# Editing a nanobody against a cyanobacterial excisionase family protein

The target is an excisionase family protein from Synechococcus sp. CBW1108, possibly just one domain of it.

Target sequence: MRIPTLTPLNPKWVAQRAAADQLGISERTLLRWRTAGFLKLGVHYRRKFPAPNSPLLYQLELCERAMIQACARDARTLELVGA

The binder is a 124-residue nanobody (VHH), numbered sequentially along its chain rather than by an antibody scheme.

Starting design: QVQLVESGGGSVQAGGSLRLSCAASGSISSKYVMAWFRQAPGKGREGVAVISSNGVSYDAVKGRFTISQDNAKNTLYLQMNSLKPEDTAMYYCAALRLNLSGTFPRALASGSYWGQGTQVTVSS

In silico complex, binder last:
């Protein structure tokens, strides 16, 4: 595993709709990933304001990296097709 | 339909470098991610590096491997540096079909495409 930098290559933090659009998923799916713990507070998303009901901002590059890493990581979930 | 053909494998001494290529025929939609996997004798197949259609990448070998793609040539690359004997394996190119609708993203075995593999052997 490559050691990630202290800052992402793209420092963009975006609101929920933009994050979902850029990841190619629905806002409902983004919520599911967050509430299931796949996305981590302070890494993949943060509060916009220091308030309990604050909207969330997402770090796009880290969210996309988590997505593609999860898709490639477990060889047991990937089987050869055919033969 | 998509066909993937790997090349660039071979034998190299530890500390050396190799560059693998994967030529894709046909169109690969944005719902796929491109990846390299490897399988050593007696072990399961494991993901080594992956790149999204947006160019975001991840590698599992501590920054020693770099995945890249050339969309104009429909070609995926794996630059392998600082090779170690434990990197000896059959290396496979893959186009992974994504399932993004659950509580976490995952690749589906059904509908993914795989190459036939290219052997990399690293001697000490």

The site has two main parts: a patch around target Ile25, Arg32, Trp33 and Phe38, and a helix that includes Glu64, Ile68 and Cys71 and leads into the C-terminal tail. Initially, the binder's CDR3 covers the patch and reaches the helix, while CDR2 lies along that helix. All structures and binding effects described here are computed, and none has been measured.

## P105L

Binder Pro105, in CDR3, rests against target Trp33, Phe38 and Met67. What P105L does to predicted binding, relative to the starting design, is reduce it sharply. The mutant cannot be placed reliably on the target. Leucine is also hydrophobic, so proline's compact ring or its restraint on the loop probably matters.

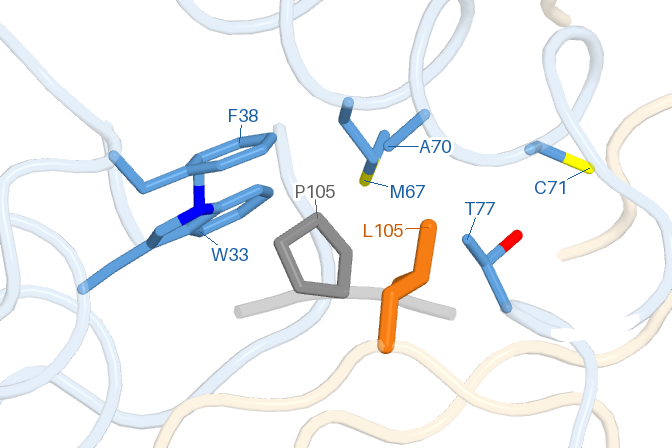
P105L near target Trp33, Phe38 and Met67, with the old side chain gray, the new one orange and target residues blue, as in all close-ups. These views use one predicted model apiece and draw its polar contacts as dashes; the text follows the consensus of the predictions, so the two can differ.

## A107L

Binder Ala107, also in CDR3, touches only target Cys71. Introduced into this binder, A107L is a predicted improvement, and it is kept. Leucine reaches Cys71, Asp74 and Ala75, and its backbone hydrogen-bonds to Asp74. The nanobody settles differently, trading several contacts along the helix and gaining a backbone hydrogen bond between its Gly47 and target Ala75. The larger side chain probably fills space that alanine leaves empty.

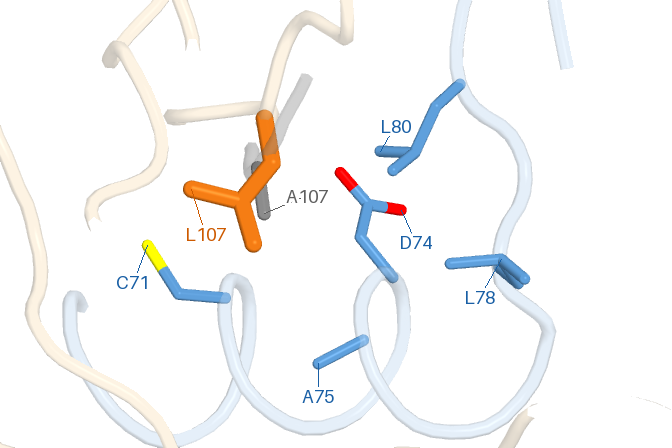
A107L beside target Cys71, Asp74 and Ala75.

## I51W

Binder Ile51, in CDR2, only grazes target Ile68. Once I51W is made, the modelled interaction is weaker than in the best design so far. Tryptophan finds no lasting contact, and binder Asn54 and Val56 lose their links to target Gln22 and Glu64, respectively. The bulky ring may disturb CDR2 indirectly.

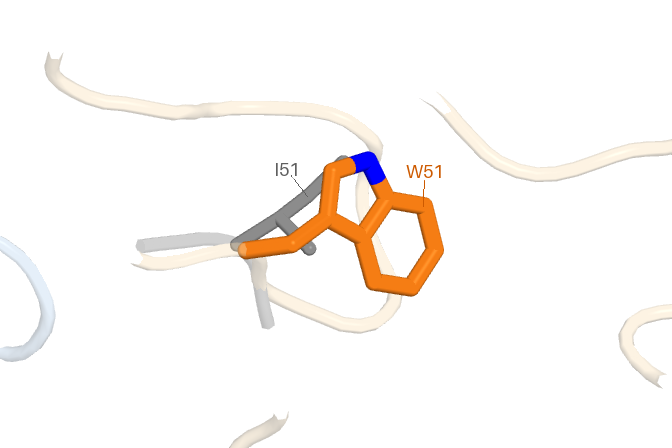
I51W, with no target residue close enough to be drawn.

## L107W

Binder Leu107 lies against target Cys71, Asp74 and Ala75. The predicted consequence of L107W for complex formation is a large loss. No dependable binding arrangement emerges, which suggests that the space accommodating leucine cannot take a broad, rigid indole ring.

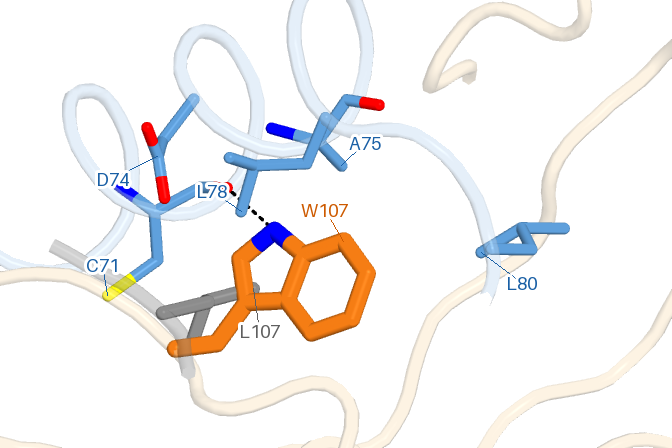
L107W near target Cys71, Asp74, Ala75 and Leu80.

## G102L

The backbone of binder Gly102, in CDR3, hydrogen-bonds to target Arg32 and Trp33. In predicted binding, the G102L mutant is impaired. Both bonds give way to faint contact. Having no side chain probably lets glycine bend the loop close to these residues.

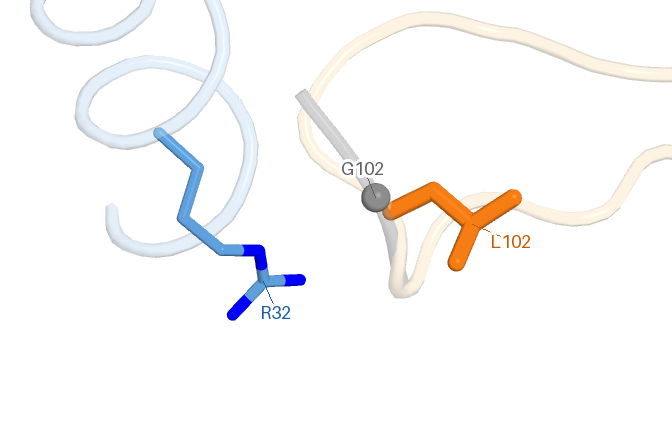
G102L beside target Arg32.

## N99D

Binder Asn99, in CDR3, has no consistent contact with the target. N99D is predicted to improve binding, and it joins A107L in the best design so far. Aspartate merely brushes target Val81, while binder Val50 regains contact with target Ile68. These small differences do not clearly explain the gain, though a negative charge might suit this arginine-rich target.

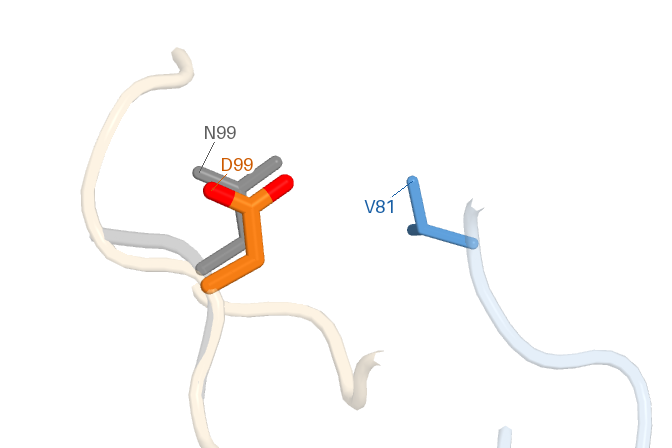
N99D near target Val81.

## L100F

Binder Leu100 nestles against target Ile25 and Trp33, and its backbone hydrogen-bonds to Arg32. In this binder, L100F is a major setback for predicted binding. The mutant's position on the target becomes uncertain. Phenylalanine keeps the hydrophobic character, so its larger, flatter shape is the likely problem.

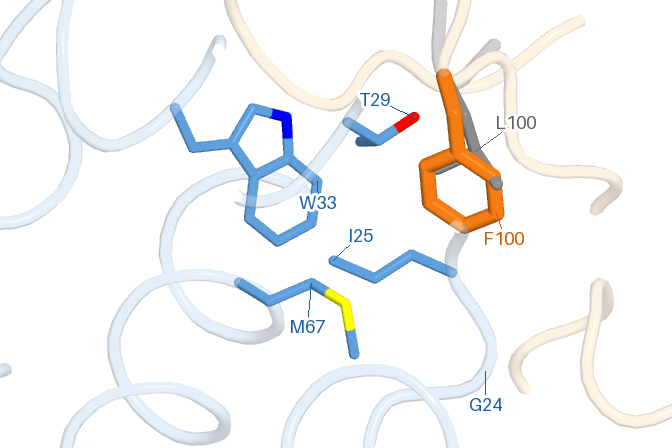
L100F among target Ile25, Thr29, Trp33 and Met67.

## S101A

Binder Ser101, in CDR3, hydrogen-bonds to target Arg32 through its backbone. With S101A, the computed interaction is severely undermined. That bond survives, so the contacts do not explain the loss. The serine hydroxyl may help hold the loop in shape.

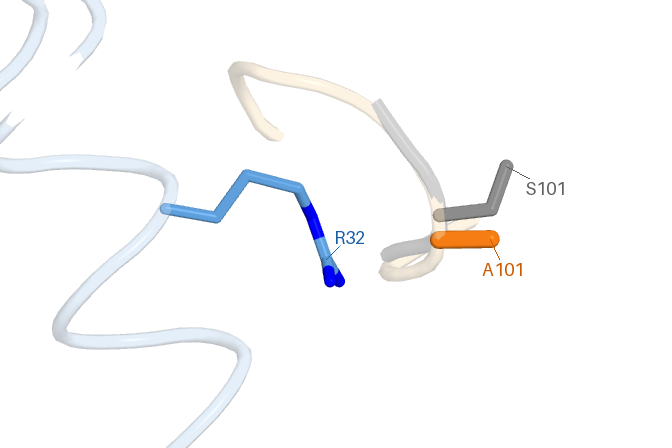
S101A beside target Arg32.

## S101G

This edit removes the side chain of binder Ser101, whose backbone bonds to target Arg32. For complex formation, S101G brings a predicted loss, though a smaller one than S101A. Glycine hardly touches Arg32, but the backbone of binder Leu100 gains a hydrogen bond to target Thr29. Added flexibility may let the loop partly compensate for the missing hydroxyl.

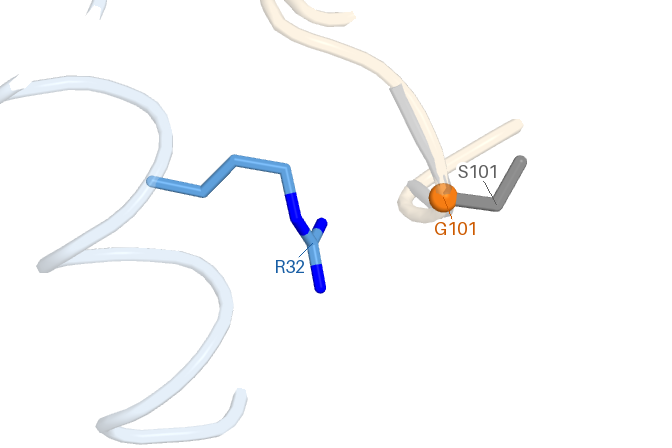
S101G beside target Arg32.

## L107R

In the best design so far, binder Leu107 contacts target Cys71, Asp74, Ala75 and Leu80, with backbone hydrogen bonds to Asp74 and Val81. The L107R mutant is predicted to bind much more weakly. Arginine only skims Cys71, Asp74 and Leu78. The nanobody moves and, despite some new contacts, loses the bonds from its Gly47 and Leu100 to target Ala75 and Arg32. A long, charged side chain seems ill suited to this largely nonpolar spot, even with Asp74 nearby.

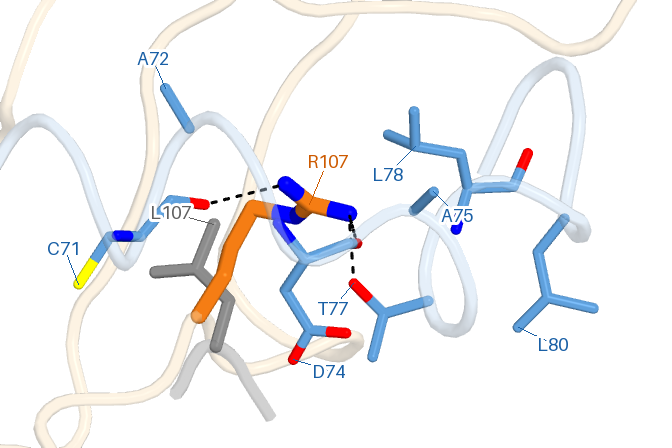
L107R near target Cys71, Asp74, Leu78 and Leu80.

## P105R

Binder Pro105 now touches target Ala70 as well as Trp33, Phe38 and Met67. What P105R does to expected binding is cut it drastically. As with leucine, no trustworthy complex results. Both replacements are larger and more flexible than proline, consistent with a need for its ring.

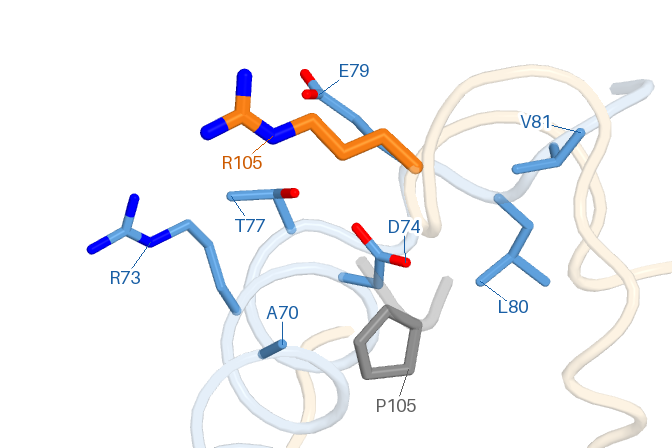
P105R laid onto the earlier design's pose, near target Ala70, Arg73 and Asp74.

## S101N

This edit offers a different polar side chain at binder Ser101, where the backbone bonds to target Arg32. Introduced here, S101N is a serious setback for modelled binding. Only a glancing contact with Arg32 remains. Together, the three replacements suggest that serine's small size and hydroxyl both matter.

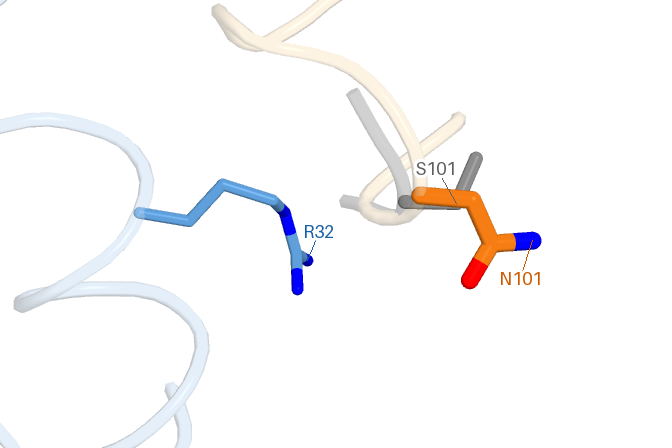
S101N beside target Arg32.

## L107D

Binder Leu107 bridges the target helix at Cys71, Asp74 and Ala75 and the tail at Leu80. Once L107D is made, the predicted interaction is greatly weakened. The mutant has no well-defined placement. Aspartate would remove hydrophobic surface and bring a negative charge next to Asp74, both plausible penalties.

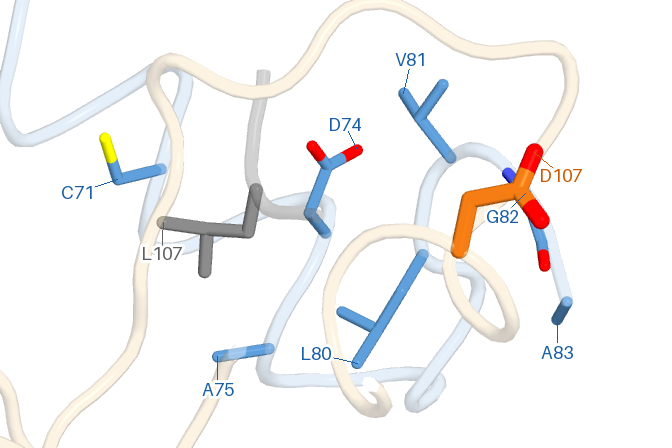
L107D laid onto the earlier design's pose, near target Cys71, Asp74, Ala75 and Leu80.

## L107A

This edit restores the original alanine in place of binder Leu107, which spans the target from Cys71 to Leu80. The computed consequence of L107A is a large loss of binding. Alanine reaches only Cys71 and the nanobody shifts. Binder Gly47, Val56 and Arg106 lose their links to target Ala75, Ile68 and Glu79, respectively. Leucine thus appears to support contacts well beyond its own.

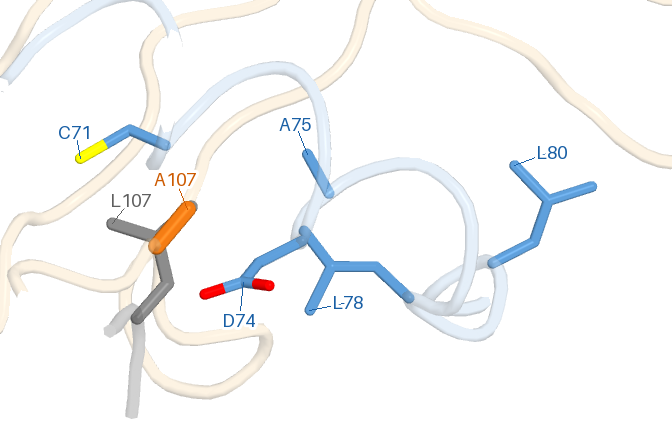
L107A near target Cys71, Asp74, Ala75 and Leu80.

## F104G

Binder Phe104, in CDR3, leans on target Phe38. In predicted binding, the F104G mutant is improved, and the edit is carried forward with A107L and N99D. Glycine has only slight contact with Trp33 and Phe38, so new packing does not account for the gain. Dropping the ring may relieve crowding or ease the turn before binder Pro105.

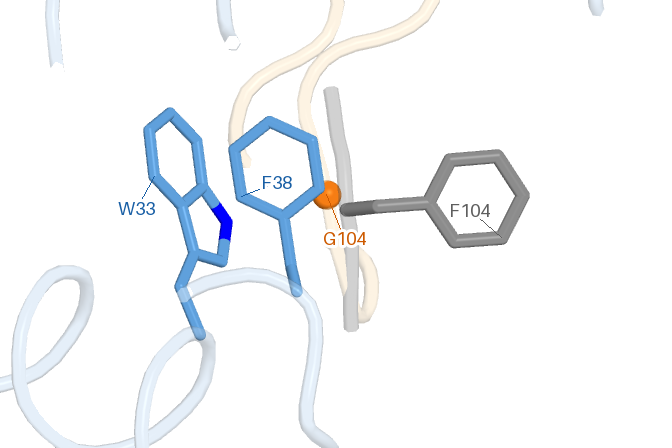
F104G near target Trp33 and Phe38.

## R106M

Binder Arg106, in CDR3, forms a salt bridge with target Asp74, hydrogen-bonds to the Glu79 backbone and lies against Val81. R106M is predicted to reduce binding steeply. Methionine scarcely meets Asp74, and binder Pro105 loses touch with target Ala70. Methionine is long but lacks arginine's charge and hydrogen-bond donors, which probably tie the target's helix and tail to CDR3.

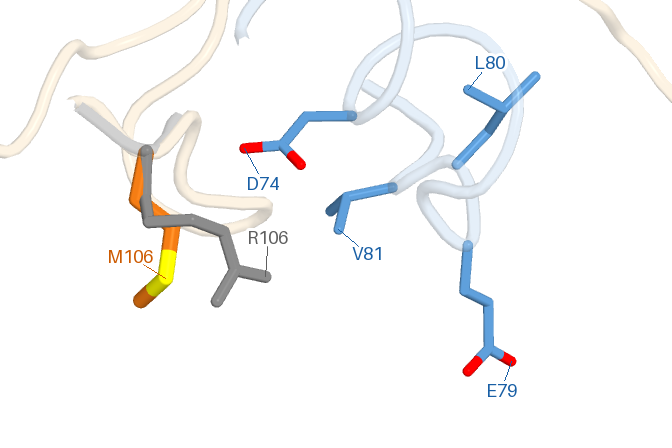
R106M near target Asp74, Glu79 and Val81.

## L107N

This edit puts a polar residue of similar size in place of binder Leu107, against target Cys71, Asp74, Ala75 and Leu80. L107N is a heavy setback for predicted binding. Asparagine hydrogen-bonds to the Cys71 backbone and to Thr77, and its own backbone bonds to Asp74 and Arg76. However, it loses Ala75, Leu80 and Val81, and the nanobody shifts, breaking the bond from its Gly47 to target Ala75. New hydrogen bonds apparently cannot replace leucine's nonpolar fit.

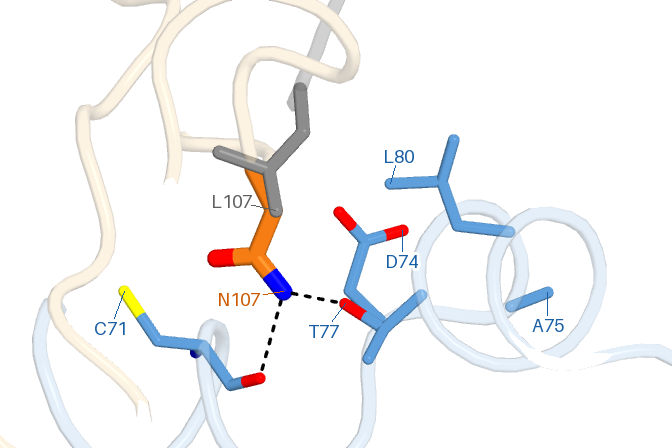
L107N near target Cys71, Asp74, Thr77 and Leu80.

## Y58A

Binder Tyr58, in CDR2, covers target Ile68, Gln69 and Ala72. Once Y58A is made, the modelled interaction stays about as strong as in the best design so far, and the edit is not adopted. Alanine retains only the Ile68 contact, suggesting that the ring adds little overall.

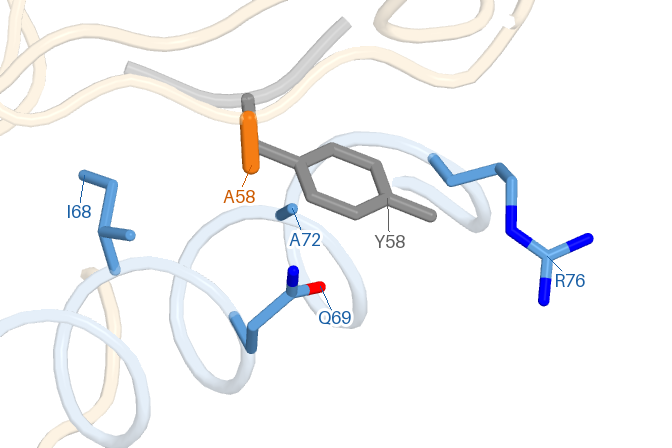
Y58A near target Ile68, Gln69 and Ala72.

## The final design

The best design overall carries N99D, F104G and A107L, all in CDR3. It is predicted to bind far better than the starting design, and its interface is modelled with confidence.

Final sequence: QVQLVESGGGSVQAGGSLRLSCAASGSISSKYVMAWFRQAPGKGREGVAVISSNGVSYDAVKGRFTISQDNAKNTLYLQMNSLKPEDTAMYYCAALRLDLSGTGPRLLASGSYWGQGTQVTVSS

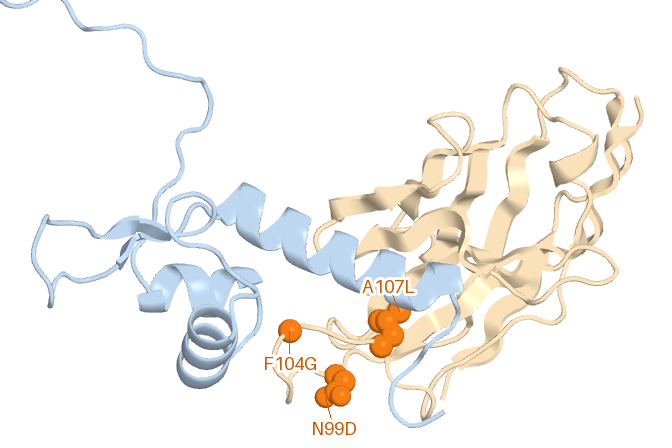
The whole final complex, with the target pale blue, the binder pale orange and side chains that differ from the start as orange spheres.

## What this target wants from a binder

The predictions favor a CDR3 that grips both the Trp33 patch and the junction of helix and tail. At the junction, they favor a medium-sized, branched, nonpolar residue at binder position 107: leucine outperforms smaller, bulkier, polar and charged alternatives. Beside it, Arg106 supplies a positive charge for target Asp74, while the backbones of Leu107 and Ala109 pair with target Val81.

At the patch, the predictions favor binder Leu100 against target Ile25 and Trp33, and compact Pro105 against Trp33, Phe38 and Met67. Between them, Ser101 and Gly102 present their backbones to target Arg32. Glycine at binder position 104 and aspartate at 99 also help, for less certain reasons.

Binder Val50, Val56 and Tyr58 cover the helix around target Ile68, although the tyrosine ring appears dispensable. In the framework, Phe37 and Trp114 meet target Leu78, and Gly47 bonds to Ala75.

The modelled results argue against extra bulk at binder positions 51, 100, 102 and 105, against replacing Ser101, and against giving up the charge of Arg106 or the nonpolar fit of Leu107.